User: What surface does this 67-residue minibinder cover on its target, an NTF2 fold immunity protein from Burkholderia?

Target: MQLPMTGGEMTPTERLTTFIADMLRWETALEAKRRALRGNQNSSVHEQMLTDARDALNQIFTEHLSAKALATKAQSRLDLLPSGRPPEFAQQVLDDTESKVGKTIYIETFNEKGLAQRLRYALVMEHDEPKIDAVYDWRRSTNKWEKQESI

Starting binder: MLSEEEYARRYYEMRGDGSARAAQFYRILRRLLRSRRAAGPGAPPTPADREDAERLEILYRSWLEEQ

This is the structural model for those sequences.
Amino acid sequence: MQLPMTGGEMTPTERLTTFIADMLRWETALEAKRRALRGNQNSSVHEQMLTDARDALNQIFTEHLSAKALATKAQSRLDLLPSGRPPEFAQQVLDDTESKVGKTIYIETFNEKGLAQRLRYALVMEHDEPKIDAVYDWRRSTNKWEKQESI
Amino acid sequence: MLSEEEYARRYYEMRGDGSARAAQFYRILRRLLRSRRAAGPGAPPTPADREDAERLEILYRSWLEEQ
């Protein structure tokens, strides 16, 4: 018999870690399906794969993004449905970087592959839940964080 | 640094293949082209433009190696 889970508050670090894990799983599963369907000329199978991927991505975004980020920063990835190797979301959450400026909580990640990208996620509280509101890209040439147009 | 037409060609190649790099490429390319348009024709690349161009090259080469 399983005890019911008592309601717990998700921390900002837990939110971000869960979001990144969900995105990595989504990205990796889609890439595996794309590779399995290479050479398959049935366009309906490809269209169904993309429809399923889009629906799954929308669920991840709805769960983890703030209302503002969902409305203004989600569409590009929903349109493109990108996958590949190495995964973009093979990111290490740097939980010792958590800081709060006003009501916004910032946490950094690092992806050592590809672009070797440092990112900074902004999280805000909505209805007592931390939600991802924006992501910033570190610009080495200017030593500044620049907000990305999309998540 | 490539022309806008050359960057667009690379983007559509990667997008058509469904590459994860296409989303990153598009984001960076939009930023670079915005900077170049604001600077006007003939303006030399800024250090930020050169960094973005380098990132676009890395993404494209990585995609080619995966082919």
């Amino acid at each position: 018999m399983q005890l019911p889970m008592t309601g717990g508050e998700m921390t900002p670090t837990e939110r971000l870690t869960t979001f990144i894990a969900d995105m990595l799983r989504w990205e990796t599963a889609l890439e595996a399906k794309r590779r399995a369907l290479r050479g398959n000329q049935n366009s309906s199978v490809h269209e169904q794969m993309l429809t399923d991927a889009r629906d799954a991505l929308n669920q991840i975004f709805t769960e983890h993004l703030s209302a503002k980020a969902l409305a203004t920063k989600a569409q590009s990835r929903l349109d493109l449905l990108p996958s590949g190797r190495p995964p973009e979301f093979a990111q290490q959450v740097l939980d010792d970087t958590e800081s709060k400026v006003g009501k916004t909580i910032y946490i950094e990640t690092f992806n050592e592959k590809g672009l070797a990208q440092r990112l900074r996620y902004a999280l805000v509280m909505e209805h007592d839940e931390p939600k991802i509101d924006a992501v910033y890209d570190w610009r080495r040439s200017t030593n500044k964080w620049e907000k990305q147009e999309s998540i | 640094m490539l022309s806008e037409e050359e960057y667009a060609r690379r983007y559509y190649e990667m997008r058509g293949d469904g590459s994860a790099r296409a989303a990153q490429f598009y984001r960076i390319l939009r930023r670079l082209l915005r900077s170049r348009r604001a600077a006007g024709p003939g303006a030399p690349p800024t250090p930020a433009d050169r960094e973005d161009a380098e990132r676009l090259e890395i993404l494209y080469r990585s995609w080619l190696e995966e082919q």

Reply: It covers the target's P82–R85 loop, a nonpolar spot at L115, and a charged stretch from D137 to E149. The start of binder helix 2 meets the loop, while helix 3 runs across target L115 and D137–S141. All structures and outcomes here are model predictions, so experiments might show something different.

User: Binder G18, in the loop before helix 2, hydrogen-bonds through its backbone to target R34 and S83. Assess whether G18D damages binding.

Reply: It doesn't; predicted binding improves, making this mutant the incumbent, the best design so far and the base for further substitutions. D18 rests against target G84 and hydrogen-bonds to the R85 backbone, probably anchoring the loop. Binder D17 also gains a salt bridge to target R38, and binder S19 a backbone bond to target S83, though some packing is lost elsewhere.

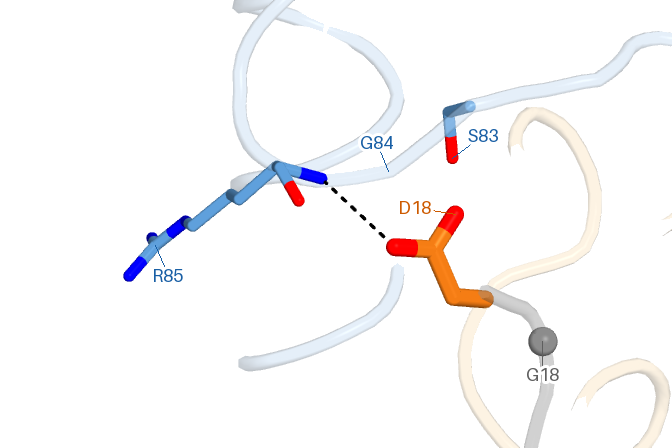
G18D beside target S83, G84 and R85, with the old side chain gray, the new one orange and target residues blue. These views use one predicted model apiece and draw its polar contacts as dashes; the text counts only contacts that most of the models share.

User: Binder R31 lies against target R139 and pairs with E146. Does R31K represent an improvement?

Reply: Yes, a predicted improvement, and it is carried forward. Lysine keeps the salt bridge and stays near R139 without pressing on it, which may ease repulsion between positive charges.

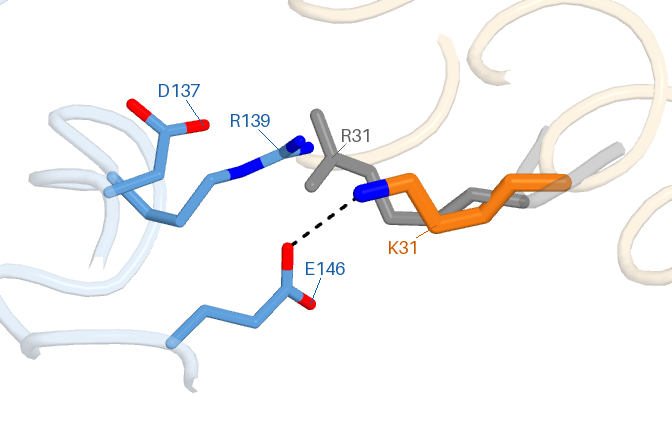
R31K with target D137, R139 and E146.

User: Binder E51 forms a salt bridge with target R139 and hydrogen bonds with R140 and S141. Can you tell me whether E51D damages the interface?

Reply: Yes, predicted binding suffers greatly. D51 retains only a contact with S141. The charge is unchanged, but a side chain one carbon shorter apparently cannot reach its polar partners.

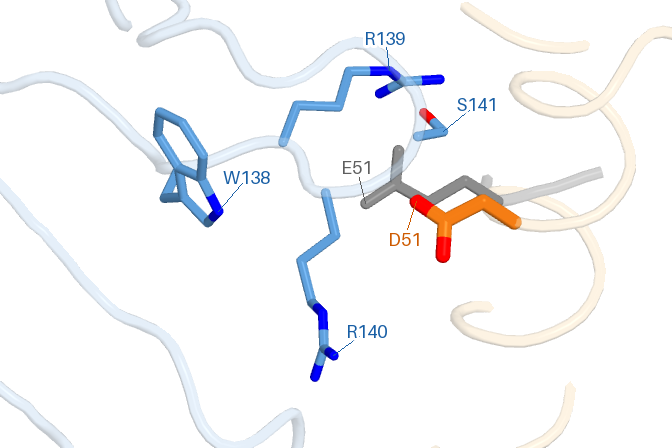
E51D with target W138, R139, R140 and S141.

User: Binder L59 sits against target L115. How does L59V affect recognition?

Reply: Modelled recognition suffers. Valine still touches L115, but may fill the space less well, and binder Q24 loses its hydrogen bond to target Q117.

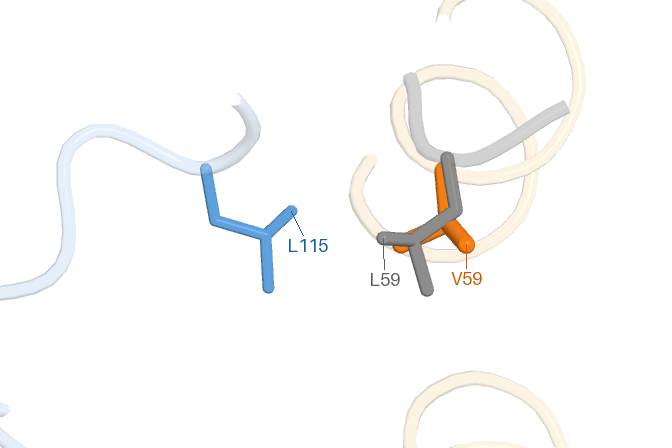
L59V beside target L115.

User: Binder D18 contacts target G84 and R85. Classify D18Y: enhancing, neutral or detrimental?

Reply: Detrimental to predicted affinity. Tyrosine leans on target R34 instead, and binder S19 loses its bonds to target S83. The ring seems a poor exchange for those polar links.

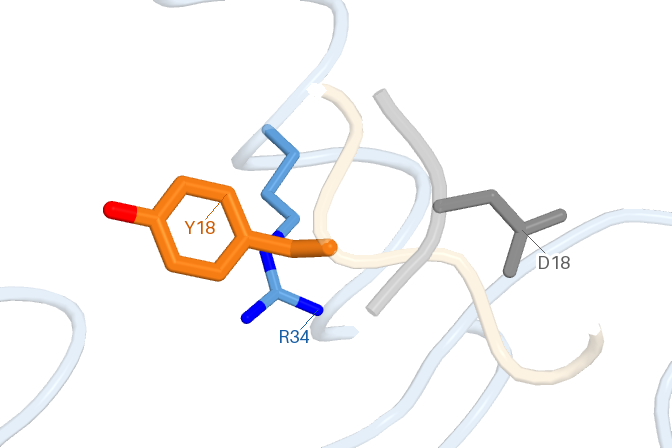
D18Y beside target R34.

User: Should D18G, removing the side chain that bonds to target R85, be considered a gain-of-binding mutant?

Reply: No, it is predicted to lose binding. Glycine only grazes target R34, and binder D17 releases target R38, suggesting that aspartate also positions its neighbours.

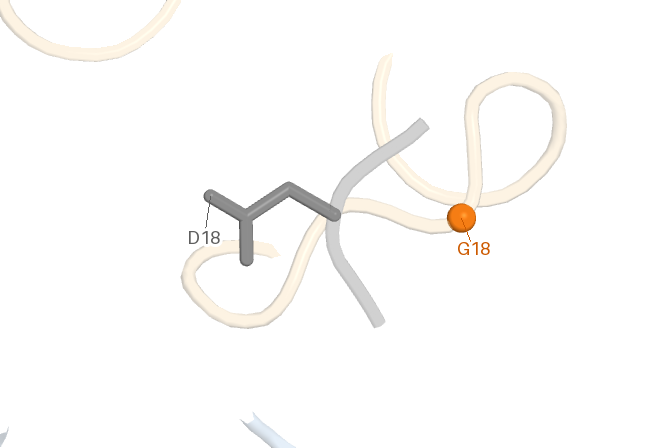
The D18G site on the binder.

User: Binder D52 forms a salt bridge with target R139. Assess whether D52H damages binding.

Reply: It does; computed binding suffers. Histidine hydrogen-bonds to R139 but is mostly uncharged, so it probably attracts the arginine less strongly.

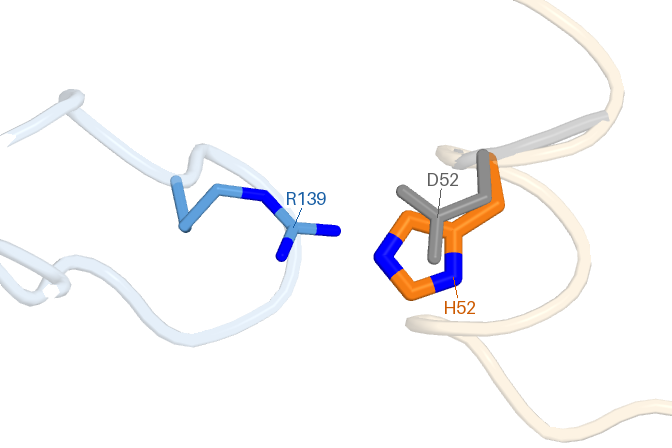
D52H beside target R139.

User: Binder S19 hydrogen-bonds to target R34 and the S83 backbone. Is S19G an improvement?

Reply: No, a predicted regression. Only its backbone bond to S83 survives. Neighbouring binder alanines gain some packing, apparently too little to replace the serine hydroxyl.

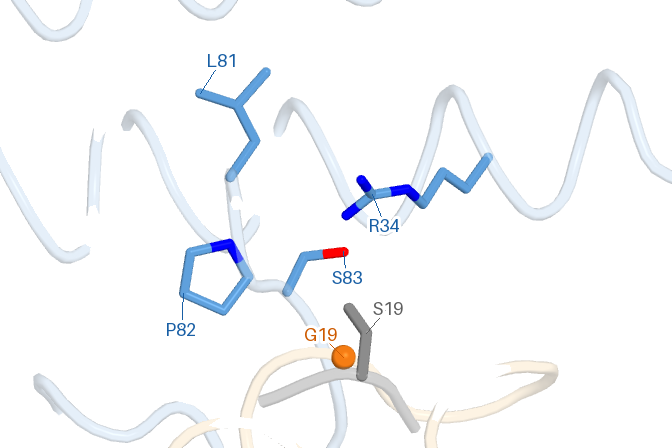
S19G with target R34, L81, P82 and S83.

User: Would D18Q, at the binder's contact with target G84 and R85, damage the interface?

Reply: Yes, binding is expected to suffer. Glutamine bonds to target R34 instead, and binder D17 loses target R38. Polarity alone seems insufficient to replace the short, charged aspartate.

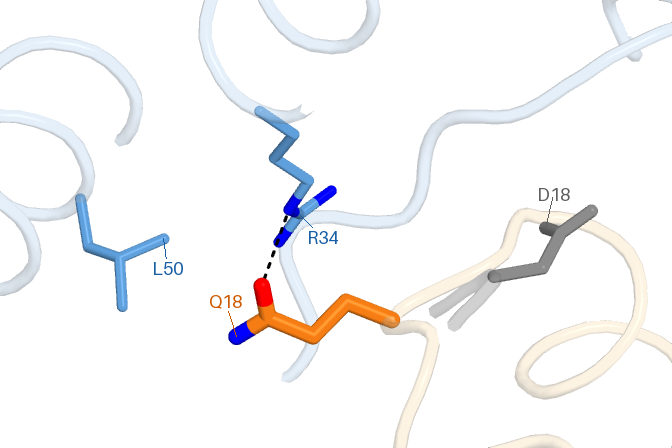
D18Q with target R34 and L50.

User: In the incumbent, binder E66 only brushes target R85 and P86. What does E66M do to recognition?

Reply: Predicted recognition improves, and this mutant becomes the incumbent. Methionine settles against R85, plausibly because a flexible nonpolar chain can lie along the hydrocarbon part of an arginine.

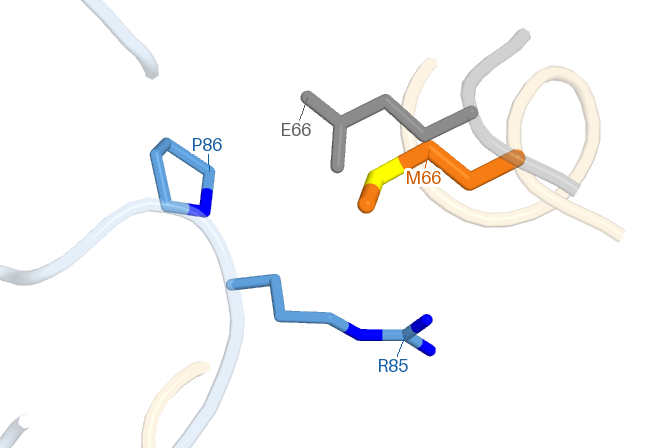
E66M with target R85 and P86.

User: How would you classify D18L, which puts leucine where the binder meets target G84 and R85?

Reply: Strongly detrimental to computed affinity. Leucine contacts target R34, and binder S19 loses its bonds to target S83. A likely cause is that this side chain cannot accept the hydrogen bond from R85.

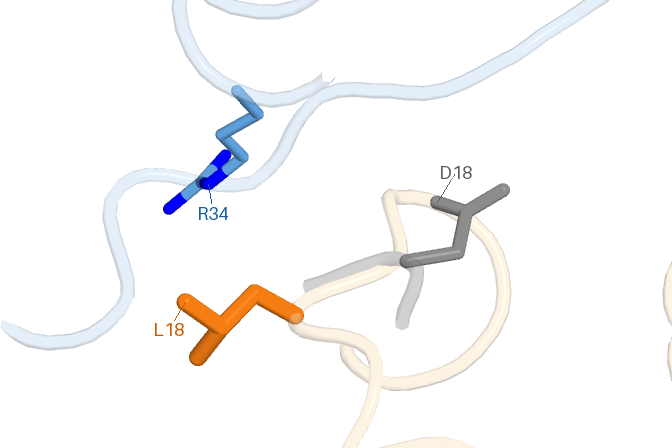
D18L beside target R34.

User: With M66 present, binder D18 still touches target G84 and R85. Does D18G gain binding in this background?

Reply: No, predicted binding falls sharply. Glycine makes no lasting contact, and binder S19 loses its bonds to target S83. A salt bridge gained between binder R27 and target E88 apparently cannot compensate.

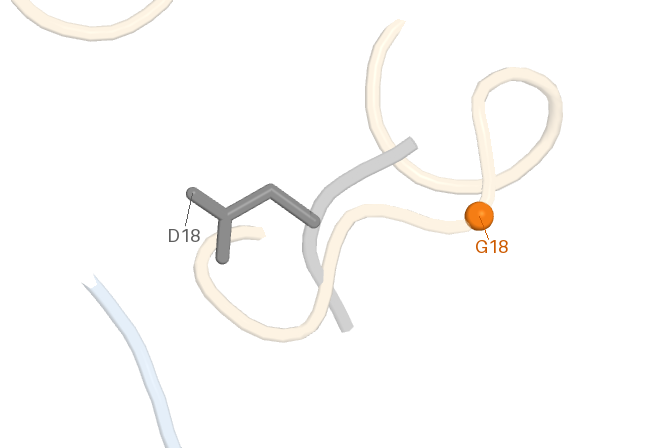
The D18G site in the binder carrying M66.

User: Binder K31 pairs with target E146, near R139. Assess whether the reversal K31R damages binding.

Reply: It does; modelled binding suffers, despite an added salt bridge to target D137. Arginine again presses on R139, which loses its salt bridge to binder E51. Crowding that target arginine may cost more than the new pair supplies.

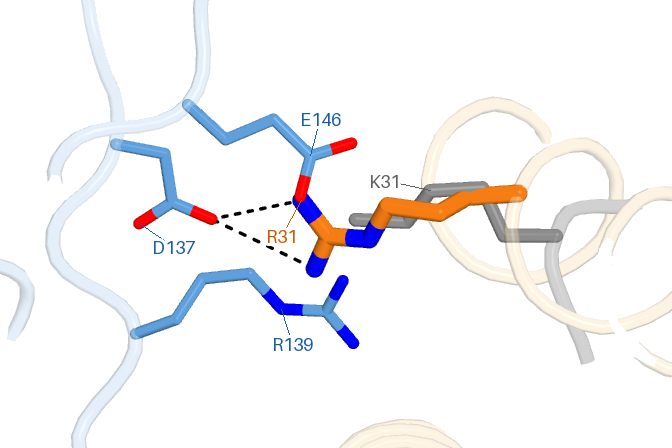
K31R with target D137, R139 and E146.

User: Binder R21 hydrogen-bonds to the backbone of target R85. Does R21V improve binding?

Reply: No, it is a large predicted regression. Valine has no stable contact, and binder D18 also lets go of target G84 and R85. This suggests that R21 and D18 grip the loop together.

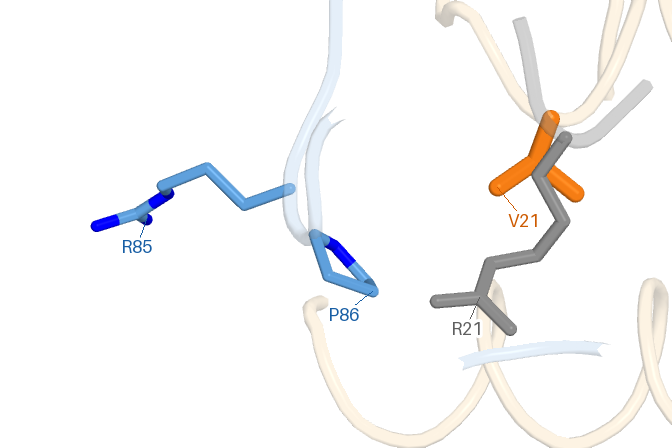
R21V with target R85 and P86.

User: Binder S19 holds target S83 through both backbone and hydroxyl. Can you tell me whether S19A damages the interface?

Reply: Yes, predicted binding suffers badly. Alanine scarcely reaches S83 and both bonds disappear, so the hydroxyl may also help align the backbone.

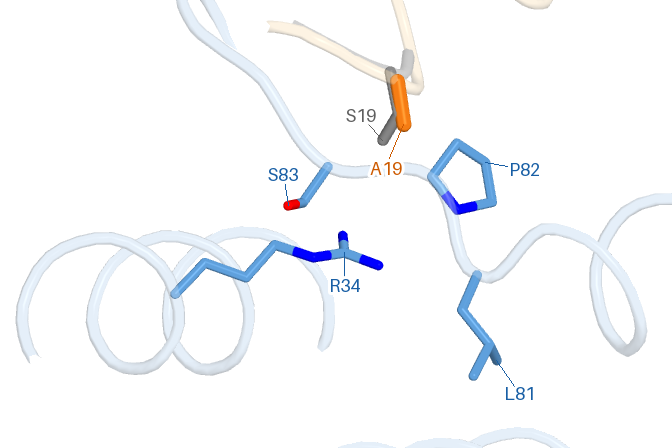
S19A with target R34, L81, P82 and S83.

User: Binder P47 just skims target S141. Help me understand the effect of P47R on recognition.

Reply: Modelled recognition looks essentially the same, so the incumbent keeps proline. Arginine makes only glancing contact with target R140 and S141, suggesting a peripheral position.

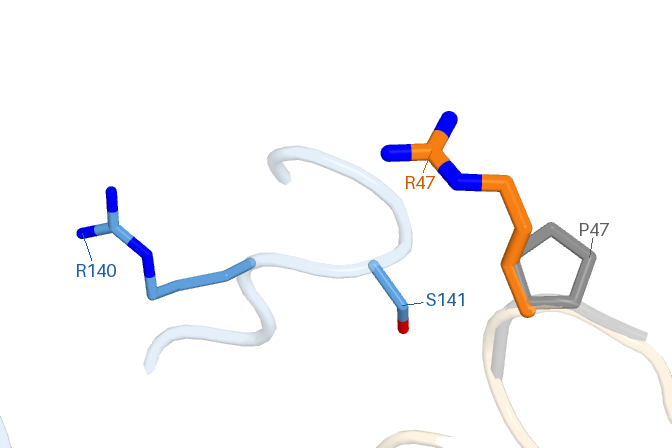
P47R with target R140 and S141.

User: Binder E51 bonds to target R139, R140 and S141. Is E51I enhancing, neutral or detrimental?

Reply: Severely detrimental in the prediction. Isoleucine finds no consistent partner, and the binder adopts a different pose. Together with E51D, this suggests an anchor that needs both reach and a carboxylate.

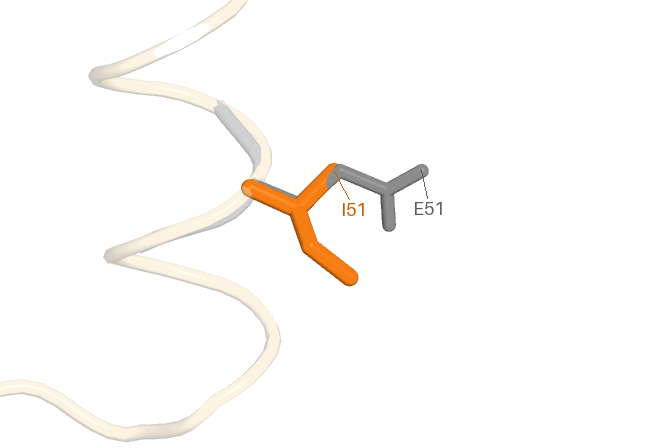
The E51I site, with the old binder overlaid on the new pose.

User: Binder Q24 touches target L115 and hydrogen-bonds to Q117. Should Q24L count as a gain-of-binding mutant?

Reply: No, the predicted effect is neutral, and glutamine stays. Leucine keeps the L115 contact without the hydrogen bond, so either that bond adds little or nonpolar packing offsets its loss.

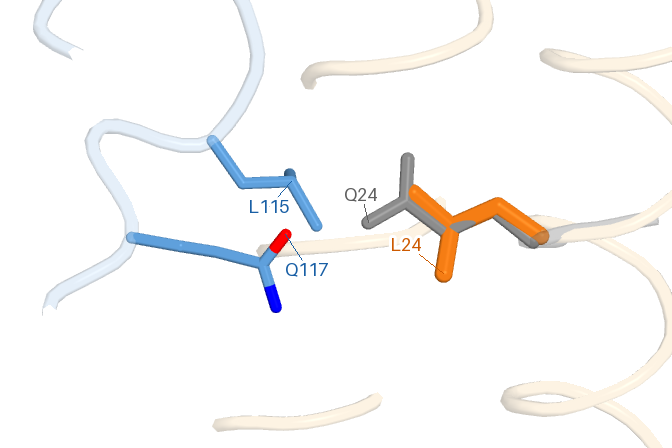
Q24L with target L115 and Q117.

User: Assess whether S19P, replacing the binder serine bonded to target S83, damages binding.

Reply: It does; computed binding suffers heavily. Proline holds no steady contact, binder D18 loses target G84 and R85, and binder A20 loses its bond to S83. Lacking both a hydroxyl and a backbone NH, the rigid proline probably disrupts the local network.

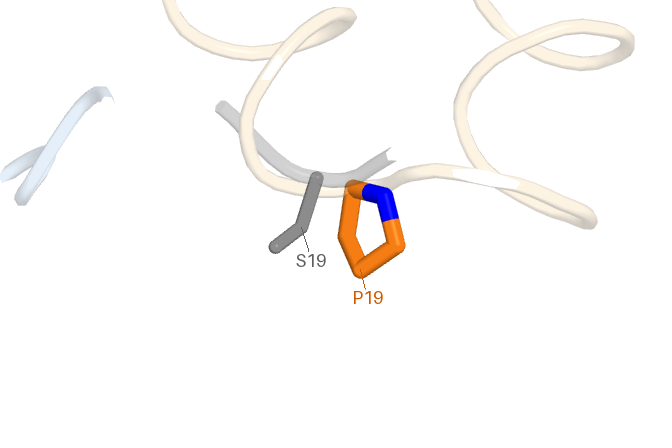
The S19P site, with the old binder overlaid on the new pose.

User: Which design is best overall?

Reply: The one carrying G18D, R31K and E66M, which is predicted to bind far better than the starting binder.

Its sequence: MLSEEEYARRYYEMRGDDSARAAQFYRILRKLLRSRRAAGPGAPPTPADREDAERLEILYRSWLEMQ

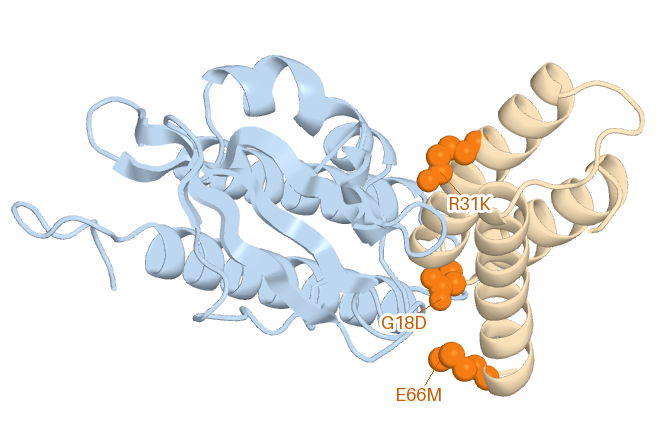
The final complex, with the target pale blue, the binder pale orange and the side chains from G18D, R31K and E66M as orange spheres.

User: What does this target want from a binder?

Reply: The predictions favor two precisely fitted polar anchors. At the target's P82–R85 loop, they favor a short acidic side chain at binder position 18, a serine hydroxyl at 19 and arginine's long hydrogen-bond donor at 21, all engaging the target backbone. At target R139–S141, they favor glutamate's reach at binder position 51, supported by aspartate's negative charge at 52.

Around these anchors, the preferred binder residues are lysine at 31 to pair with target E146, leucine at 59 against target L115, and methionine at 66 against target R85. Binder positions 24 and 47 each tolerate the one substitution tried.

The predictions argue against putting nonpolar residues or glycine in the anchors, shortening binder E51 or L59, removing the charge of binder D18 or D52, and crowding target R139 with an arginine at binder position 31.